Editing a minibinder against a bacterial DUF3293 protein

The starting design is a helical minibinder of 90 residues, set against a bacterial DUF3293 domain-containing protein. All structures and outcomes here are model predictions, and experiments might show something different.

Target sequence: MPGKVDHGGRASPSVDEWRRWHHETVSDTDPLFAVYEGALVTAQDPANGEWVDPSFECLARTDVAAVLTAYNPGSERRSWAQNEAANAQLRDVLQAAYTDVWQADGFSPDGTWREPGWLVWGMPVDVAVAIAADFRQIAIYYYDTHGVRSVVACSPGDASTA

Starting design: GKVSKRQVKELKRLFKKHGIDESLLNFYKGVAEENNIEDEVIDEFVEVVELLDKLTRRELVKRFEKIAKHFSPEGREMFNYVVRNILEVV

Predicted complex (target, then binder):
Amino acid sequence: MPGKVDHGGRASPSVDEWRRWHHETVSDTDPLFAVYEGALVTAQDPANGEWVDPSFECLARTDVAAVLTAYNPGSERRSWAQNEAANAQLRDVLQAAYTDVWQADGFSPDGTWREPGWLVWGMPVDVAVAIAADFRQIAIYYYDTHGVRSVVACSPGDASTA
Amino acid sequence: GKVSKRQVKELKRLFKKHGIDESLLNFYKGVAEENNIEDEVIDEFVEVVELLDKLTRRELVKRFEKIAKHFSPEGREMFNYVVRNILEVV
Repeated sequence: MPGKVDHGGRASPSVDEWRRWHHETVSDTDPLFAVYEGALVTAQDPANGEWVDPSFECLARTDVAAVLTAYNPGSERRSWAQNEAANAQLRDVLQAAYTDVWQADGFSPDGTWREPGWLVWGMPVDVAVAIAADFRQIAIYYYDTHGVRSVVACSPGDASTA
Repeated sequence: GKVSKRQVKELKRLFKKHGIDESLLNFYKGVAEENNIEDEVIDEFVEVVELLDKLTRRELVKRFEKIAKHFSPEGREMFNYVVRNILEVV
């Protein structure tokens, strides 16, 4: 069942089969990626201020999205002011090339961490990874046109491949 | 909450009408029951499916996202699977 997403002529899985497939599709051999996979992500539509789930919004728009942050480069905690300054620089970089940039939040379901960031509509995954790597991030969230979220490792500079 | 016989009957009729495979109904039923989704929320899902040919894609997604908020985080991922498979056919 893993990687098998089909329509029309194919049967949907049971809940147990879906859960097995979902765990096998998501790499949980890397503990850092497990933290990312468990995170919730929301984004704020600037037209009305409404916070939405990017997985559903991608379905409405039939579009891809990348979610990036500049918080805690190298996975090292920084002051709020340092993180906000880096995130503003990231926003400026994104807005130089893309007009459709939304505020986003990544956070744990248990409330133990939160990282503000940016959602960018229509950005190719390789461009998103390159920008995130420039801000020393190890991964991004990426959504396809079907709203399927992936945690995508950024290519290493001198940081490890995640 | 179990999905009632009435709700299953209506969803079977609607899924057939819109060319949606019955196995997706069985999946939805499993997710809704595991998440103890209340009868009123299941009725809202039935209503949105009934309106698949009446509402815009954005209106449908907004209605489905509102329903999704009643699910656990994992349950929402499973419900998103249901929604994308519905929208893929229509």

The binder meets the target with three helices. From helix 2, S23, L24 and F27 lie along the target stretch from A11 to W18, and E34 forms a salt bridge with target R19. Helix 4 sets V61, E65 and A68 around target F56, while its R57 hydrogen-bonds to the backbone of target L59 and its R58 and K62 pair with target E57 and E50. Helix 5 spans both regions, with E77, M78 and Y81 against target W18, N80 and V83 against target F56, and R84 and L87 against target L59.

Each step edits the binder and is compared with the incumbent, the best design up to that point.

Step 1. S23L, A68Y and R84Y together underperform the starting design in silico by a wide margin. The model cannot place the variant with confidence, so only the old contacts can be read. Binder S23 lies against target A11 and S12 and hydrogen-bonds to the S12 backbone, A68 touches target F56, and R84 reaches target L59, H146 and V148. The edits remove a hydroxyl and bring two large rings to the interface. Crowding is plausible, but no single edit can be blamed, and none is kept.

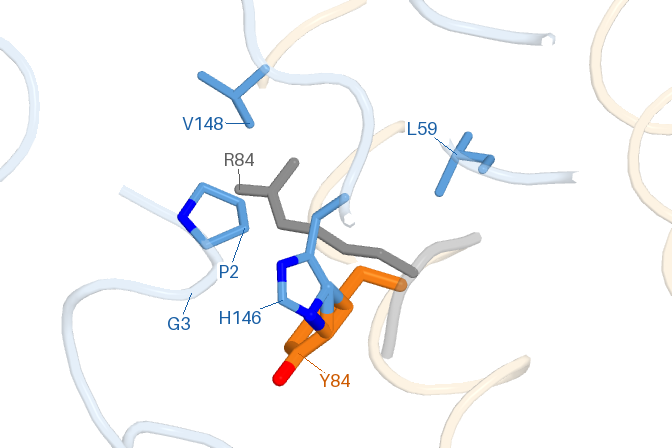
R84Y near target L59, H146 and V148, with the old side chain in gray, the new one in orange and target residues in blue. The close-ups each come from a single predicted structure, whose polar contacts are dashed; a bond that most other predictions lack is treated as absent in the text.

Step 2. G30W, E65M and A68I make the design much less likely to bind, by the model. Again there is no reliable binding arrangement. In the incumbent, G30 of helix 2 only grazes target V15, while E65 and A68 of helix 4 flank target F56, with E65 also hydrogen-bonding to the backbone of target D53. Methionine gives up the carboxylate, and tryptophan and isoleucine may need more room than these sites offer. The starting design stays.

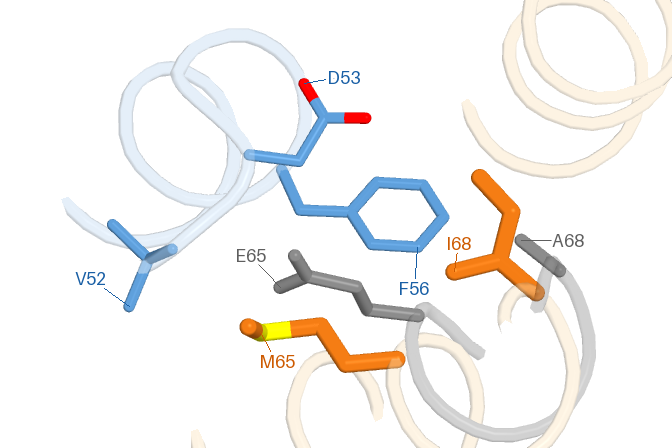
E65M and A68I beside target V52, D53 and F56.

Step 3. E77Q is predicted to be helpful. In helix 5, the glutamate rests against target W18 and hydrogen-bonds to target H22, whereas the glutamine keeps only the W18 contact. Nearby, binder P73 picks up target G38, R76 picks up target L40, and N80 gains a hydrogen bond to the backbone of target S55, although R84 leaves target V148. A neutral amide is cheaper to shield from water than a carboxylate, which may let the helix settle more closely. The Q77 design becomes the incumbent.

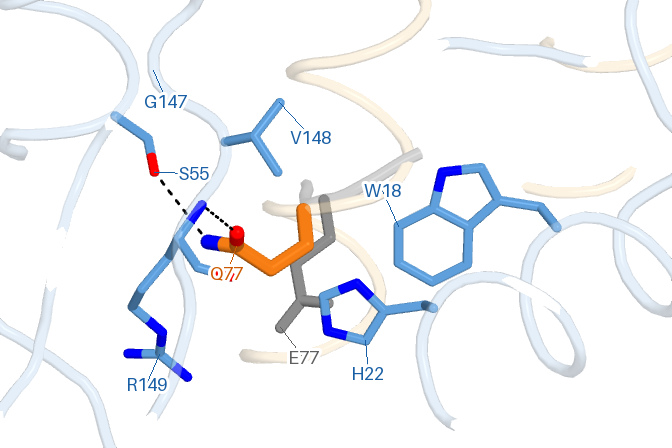
E77Q with target W18, H22, S55 and R149.

Step 4. M78F underperforms heavily in silico. The methionine of helix 5 fits against target V15 and W18, and the phenylalanine keeps both and adds R19. Its neighbours pay for this, as binder E74 stops lying against target R19, R76 leaves target L40 and Q77 leaves target W18. The site seems to need a flexible hydrophobic chain, with a rigid ring prising the helix away. M78 is retained.

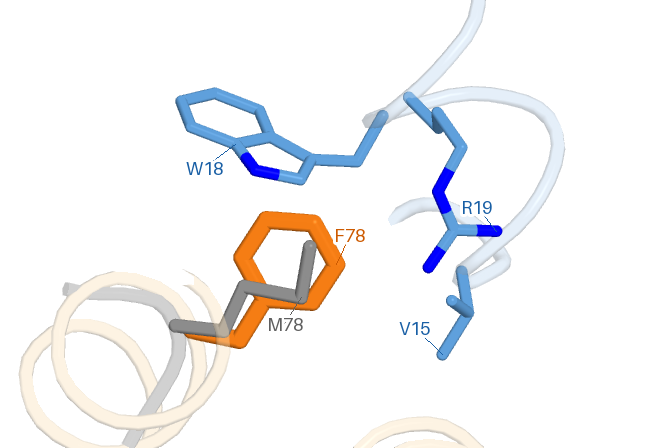
M78F against target V15, W18 and R19.

Step 5. E65D, M78I and R84Y are predicted to be very harmful as a set. No trustworthy complex emerges. Aspartate shortens the chain with which binder E65 reaches target V52, D53 and F56. Isoleucine puts a branch near the backbone where M78 meets target V15 and W18, and tyrosine replaces the arginine beside target L59 and H146. R84Y has now appeared in two unsuccessful sets, but never alone, so the case against it is circumstantial.

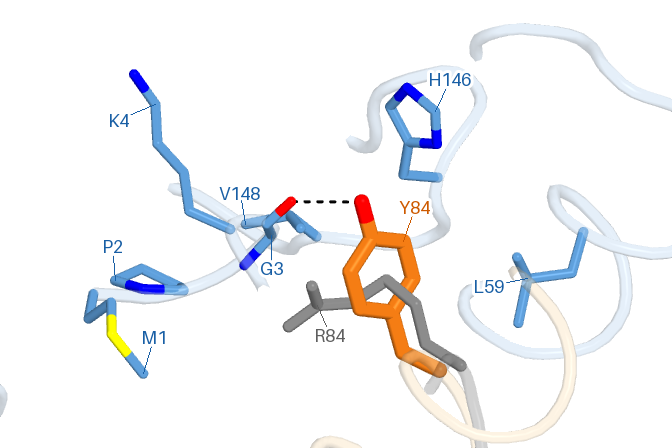
R84Y among target M1, L59, H146 and V148.

Step 6. With L24I, V61I and A68I, binding is far less likely, by the model. Binder position 24 brushes target S12 either way, and position 68 still meets target F56. I61 keeps target F56 and A60 but loses L59. Elsewhere, binder F27 leaves target P13, and N80 loses its backbone hydrogen bonds to target S55 and H146. These edits look conservative, yet the added bulk at 61 and 68 may be enough to spoil a close fit around F56. All are dropped.

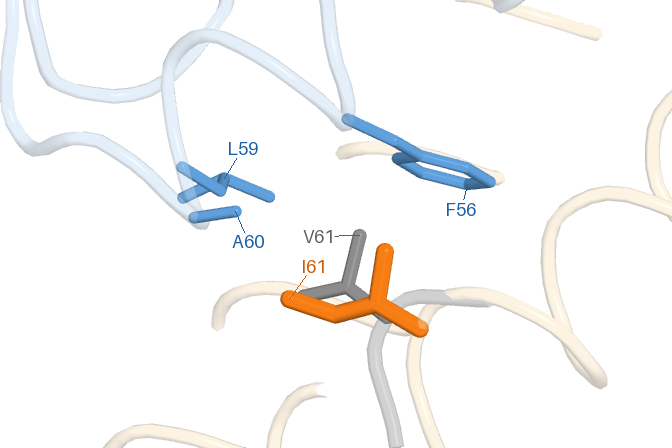
V61I next to target F56, L59 and A60.

Step 7. D21S, A68E and F79L fall far short of the incumbent in silico. Binder loop position 21 trades faint contact with target R10 and A11 for faint contact with S12. Both E68 and L79 still touch target F56, but E68 also brings its negative charge up to target D53. Binder F64 gains target F56 while V83 loses target L59. Repulsion from D53 is a likely contributor, though the edits are not separated. Every set that enlarges A68 has so far done badly.

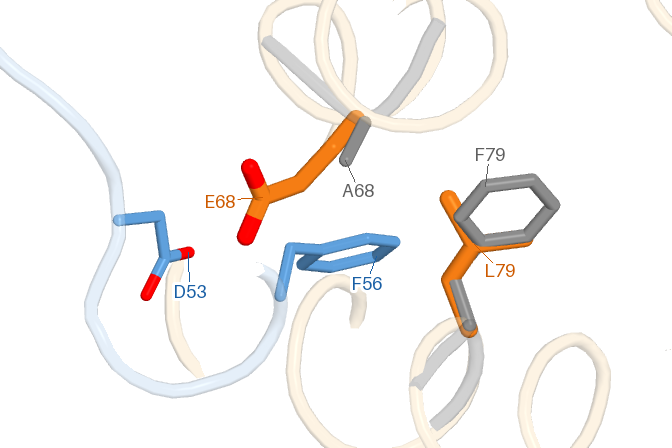
A68E and F79L beside target D53 and F56.

Step 8. R76W is predicted to be strongly harmful. The arginine in helix 5 lies against target L40, while the tryptophan turns to target D53 and F56 and hydrogen-bonds to D53. Binder R84 regains target V148, but E65 no longer rests against target D53, P73 leaves target G38 and F79 leaves target F56. The indole appears to compete for a surface that the binder already covers, so its new contacts come at the expense of existing ones. R76 stays.

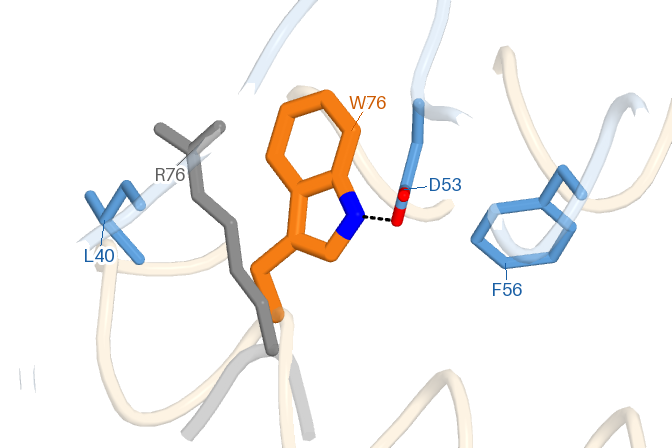
R76W with target L40, D53 and F56.

Step 9. R58F leaves the design much less likely to bind, by the model. The salt bridge from helix 4 to target E57 is exchanged for a ring against target A60. Binder K62 switches from target E50 to E57, and binder E65 ends up close to that same acidic residue. This single edit suggests that an arginine well placed against E57 is worth more than a small hydrophobic contact. The incumbent is unchanged.

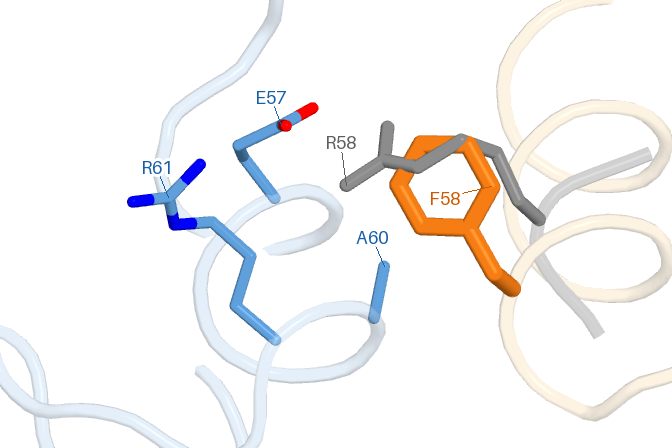
R58F near target E57, A60 and R61.

Step 10. R58K, P73Y and M78Q underperform by a large margin in silico. Despite its charge, K58 does not keep the bridge to target E57 and only skims target A60. Y73 holds target L40 and hydrogen-bonds to target R149, but gives up G38 and P109. Q78 keeps target W18 and loses V15. Among other shifts, binder E34 and E65 approach the like charges of target D16 and E57. Arginine's reach at 58 and a nonpolar chain at 78 may both matter, but their shares cannot be separated, and the set is discarded.

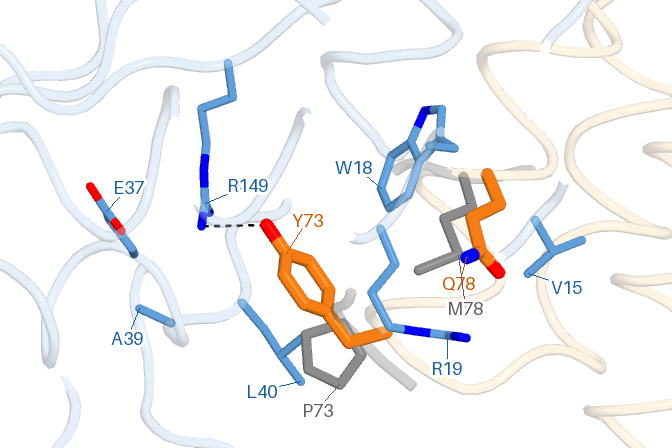
P73Y and M78Q with target V15, W18, L40 and R149.

Step 11. E74M is predicted to be harmless, with no clear gain. The glutamate of helix 5 lies along target R19 and forms a salt bridge with it, whereas methionine settles against target W18 and H22. Nonpolar contact apparently makes up for the lost ion pair. The incumbent keeps E74.

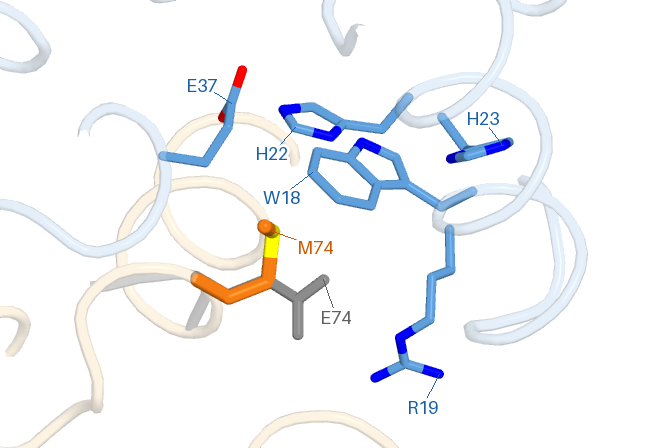
E74M beside target W18, R19 and H22.

Step 12. F27E makes binding far less likely, by the model. The phenylalanine of helix 2 covers target P13, S14, V15 and W18, while the glutamate finds no lasting partner. The binder shifts on the target, and its S23 loses target A11 and S12, including the backbone hydrogen bond. A charge is a poor match for this largely nonpolar patch, and the ring probably anchors its whole side of the interface. F27 is retained.

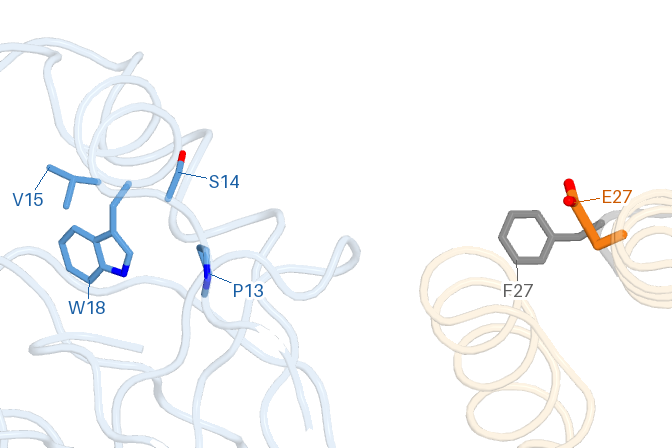
F27E at target P13, S14, V15 and W18.

Step 13. R76E, Q77E and F79D together are predicted to do great harm. The variant cannot be positioned reliably. In the incumbent, these helix 5 residues touch target L40, W18 and F56, respectively. The edits undo step 3 and crowd acidic groups against hydrophobic side chains, near target D53. Both burial of charge and repulsion could contribute, and none of the edits is carried forward.

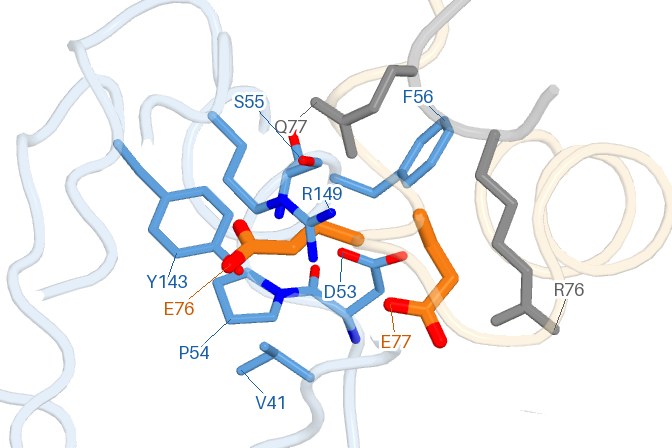
Q77E and R76E laid onto the incumbent's pose, near target D53, S55, F56 and R149.

Step 14. K62F performs about as well as the incumbent in silico. Helix 4 loses its salt bridge to target E50, and the phenylalanine makes no persistent contact in its place. That bridge therefore seems dispensable, which also makes its loss an unlikely explanation for step 9. With nothing gained, K62 stays.

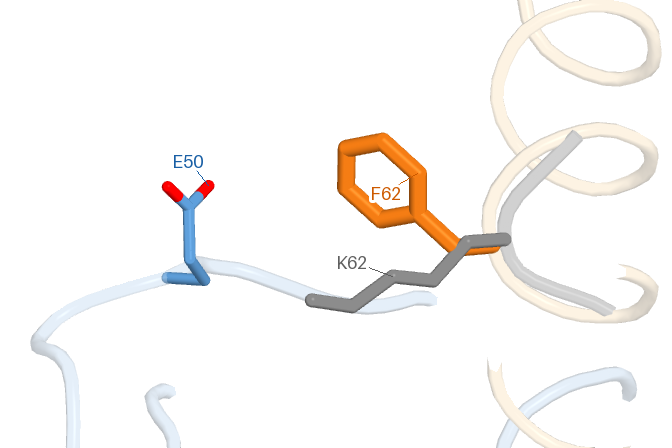
K62F near target E50.

Step 15. R57D is predicted to be harmful, though less so than the earlier setbacks. Binder R57 hydrogen-bonds to the backbone of target L59, and the aspartate does not engage the target. A long hydrogen-bond donor can reach a backbone carbonyl as a short acid cannot, which probably accounts for the loss. R57 is kept.

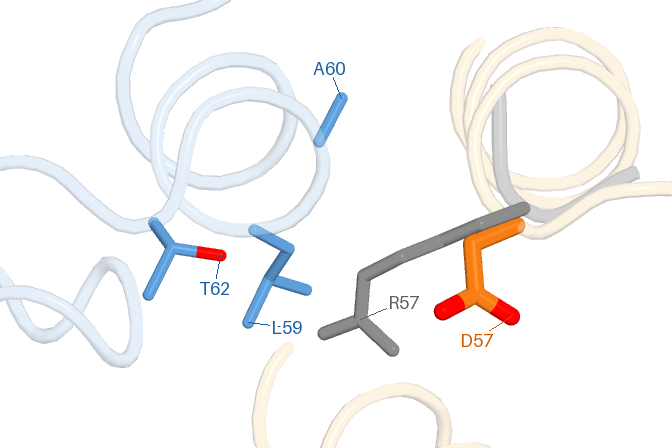
R57D beside target L59, A60 and T62.

Step 16. D21E leaves the design about as likely to bind as before, by the model. The aspartate in the binder loop only brushes target R10 and A11, and the longer glutamate has no stable contact. The position appears to contribute little, and D21 remains.

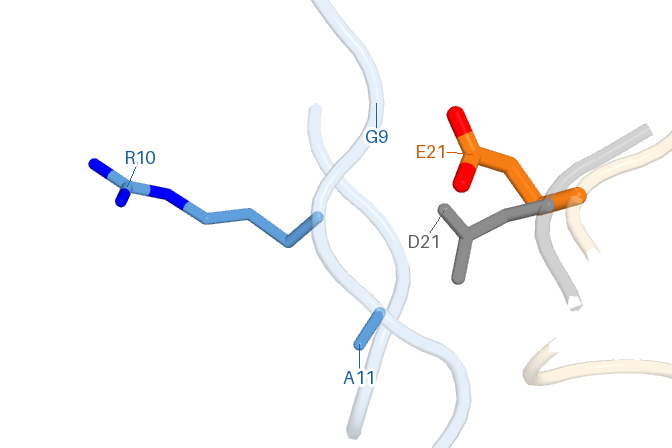
D21E near target G9, R10 and A11.

Step 17. G30E, P73L and R84M outperform the incumbent in silico. Where glycine only grazed target V15, E30 rests against it and hydrogen-bonds to its backbone. L73 keeps target G38 and L40 but not P109, and M84 keeps target L59 and H146 and adds M1. Binder R76 leaves target L40, Y81 leaves target S12 and N80 loses its bond to the H146 backbone, so those contacts seem expendable here. The new hydrogen bond, the flexible nonpolar chain at 84 and the leucine may each help, but none is tested alone. All are carried into the new incumbent.

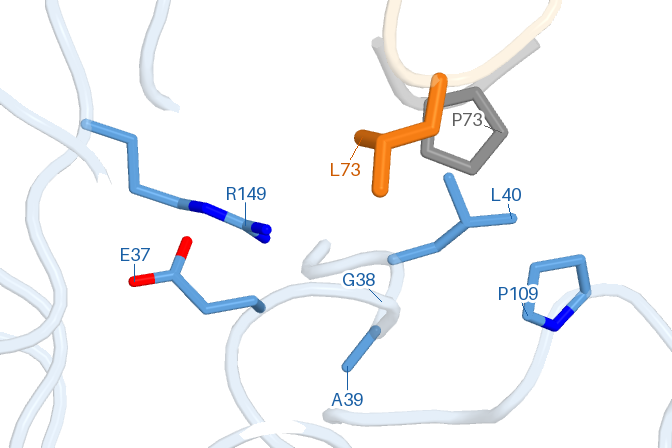
P73L with target G38, L40 and P109.

Step 18. L24N, R57A and R58Q make the design much less likely to bind, by the model. The prediction settles on no dependable complex. Binder L24 normally touches target S12, R57 bonds to the backbone of target L59, and R58 pairs with target E57. Replacing either arginine alone was harmful in steps 9 and 15, so losing both is a reasonable explanation, while the effect of L24N is unknown. The incumbent stands.

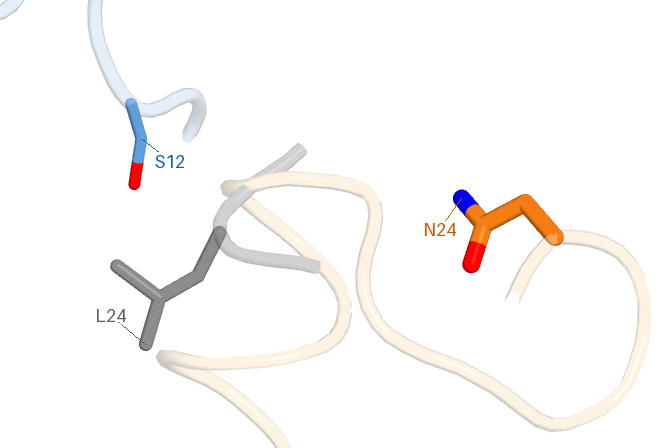
L24N laid onto the incumbent's pose, beside target S12.

The best design overall comes from step 17 and carries G30E, P73L, E77Q and R84M. It far outperforms the start in silico, and its interface is predicted with confidence.

Final design: GKVSKRQVKELKRLFKKHGIDESLLNFYKEVAEENNIEDEVIDEFVEVVELLDKLTRRELVKRFEKIAKHFSLEGRQMFNYVVMNILEVV

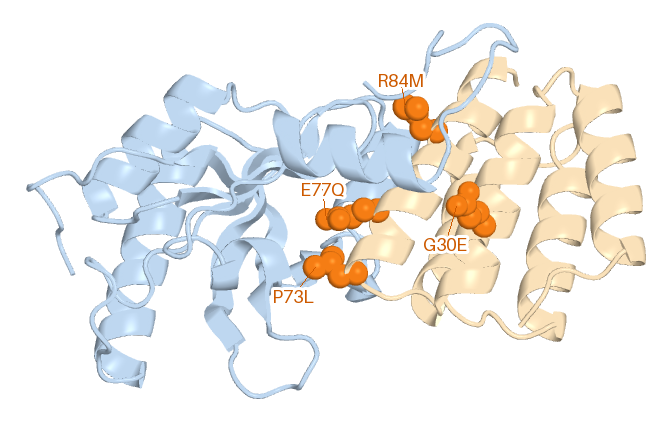
The final complex, with the target in pale blue, the binder in pale orange and the side chains that differ from the start as orange spheres.

For this target, the predictions favor a binder that covers two hydrophobic patches closely. The patch around target V15 and W18 suits an aromatic ring at binder 27, a flexible methionine at 78 and a neutral glutamine at 77. The patch around target F56 and L59 is served by binder V61, A68, F79, V83 and L87, with E65 and N80 bonding to the neighbouring target backbone. At the rim, the model prefers arginine at 57 for the target L59 backbone and at 58 for target E57. Glutamate at 30, leucine at 73 and methionine at 84 are favored as a group, while positions 21, 62 and 74 tolerate the single edits tried there.

The predictions argue against an acid at 27 or 57 and against rings at 58, 76 or 78. Less directly, since the evidence comes from combined edits, they also discourage enlarging A68, putting tyrosine at 84 and gathering negative charge near target D53.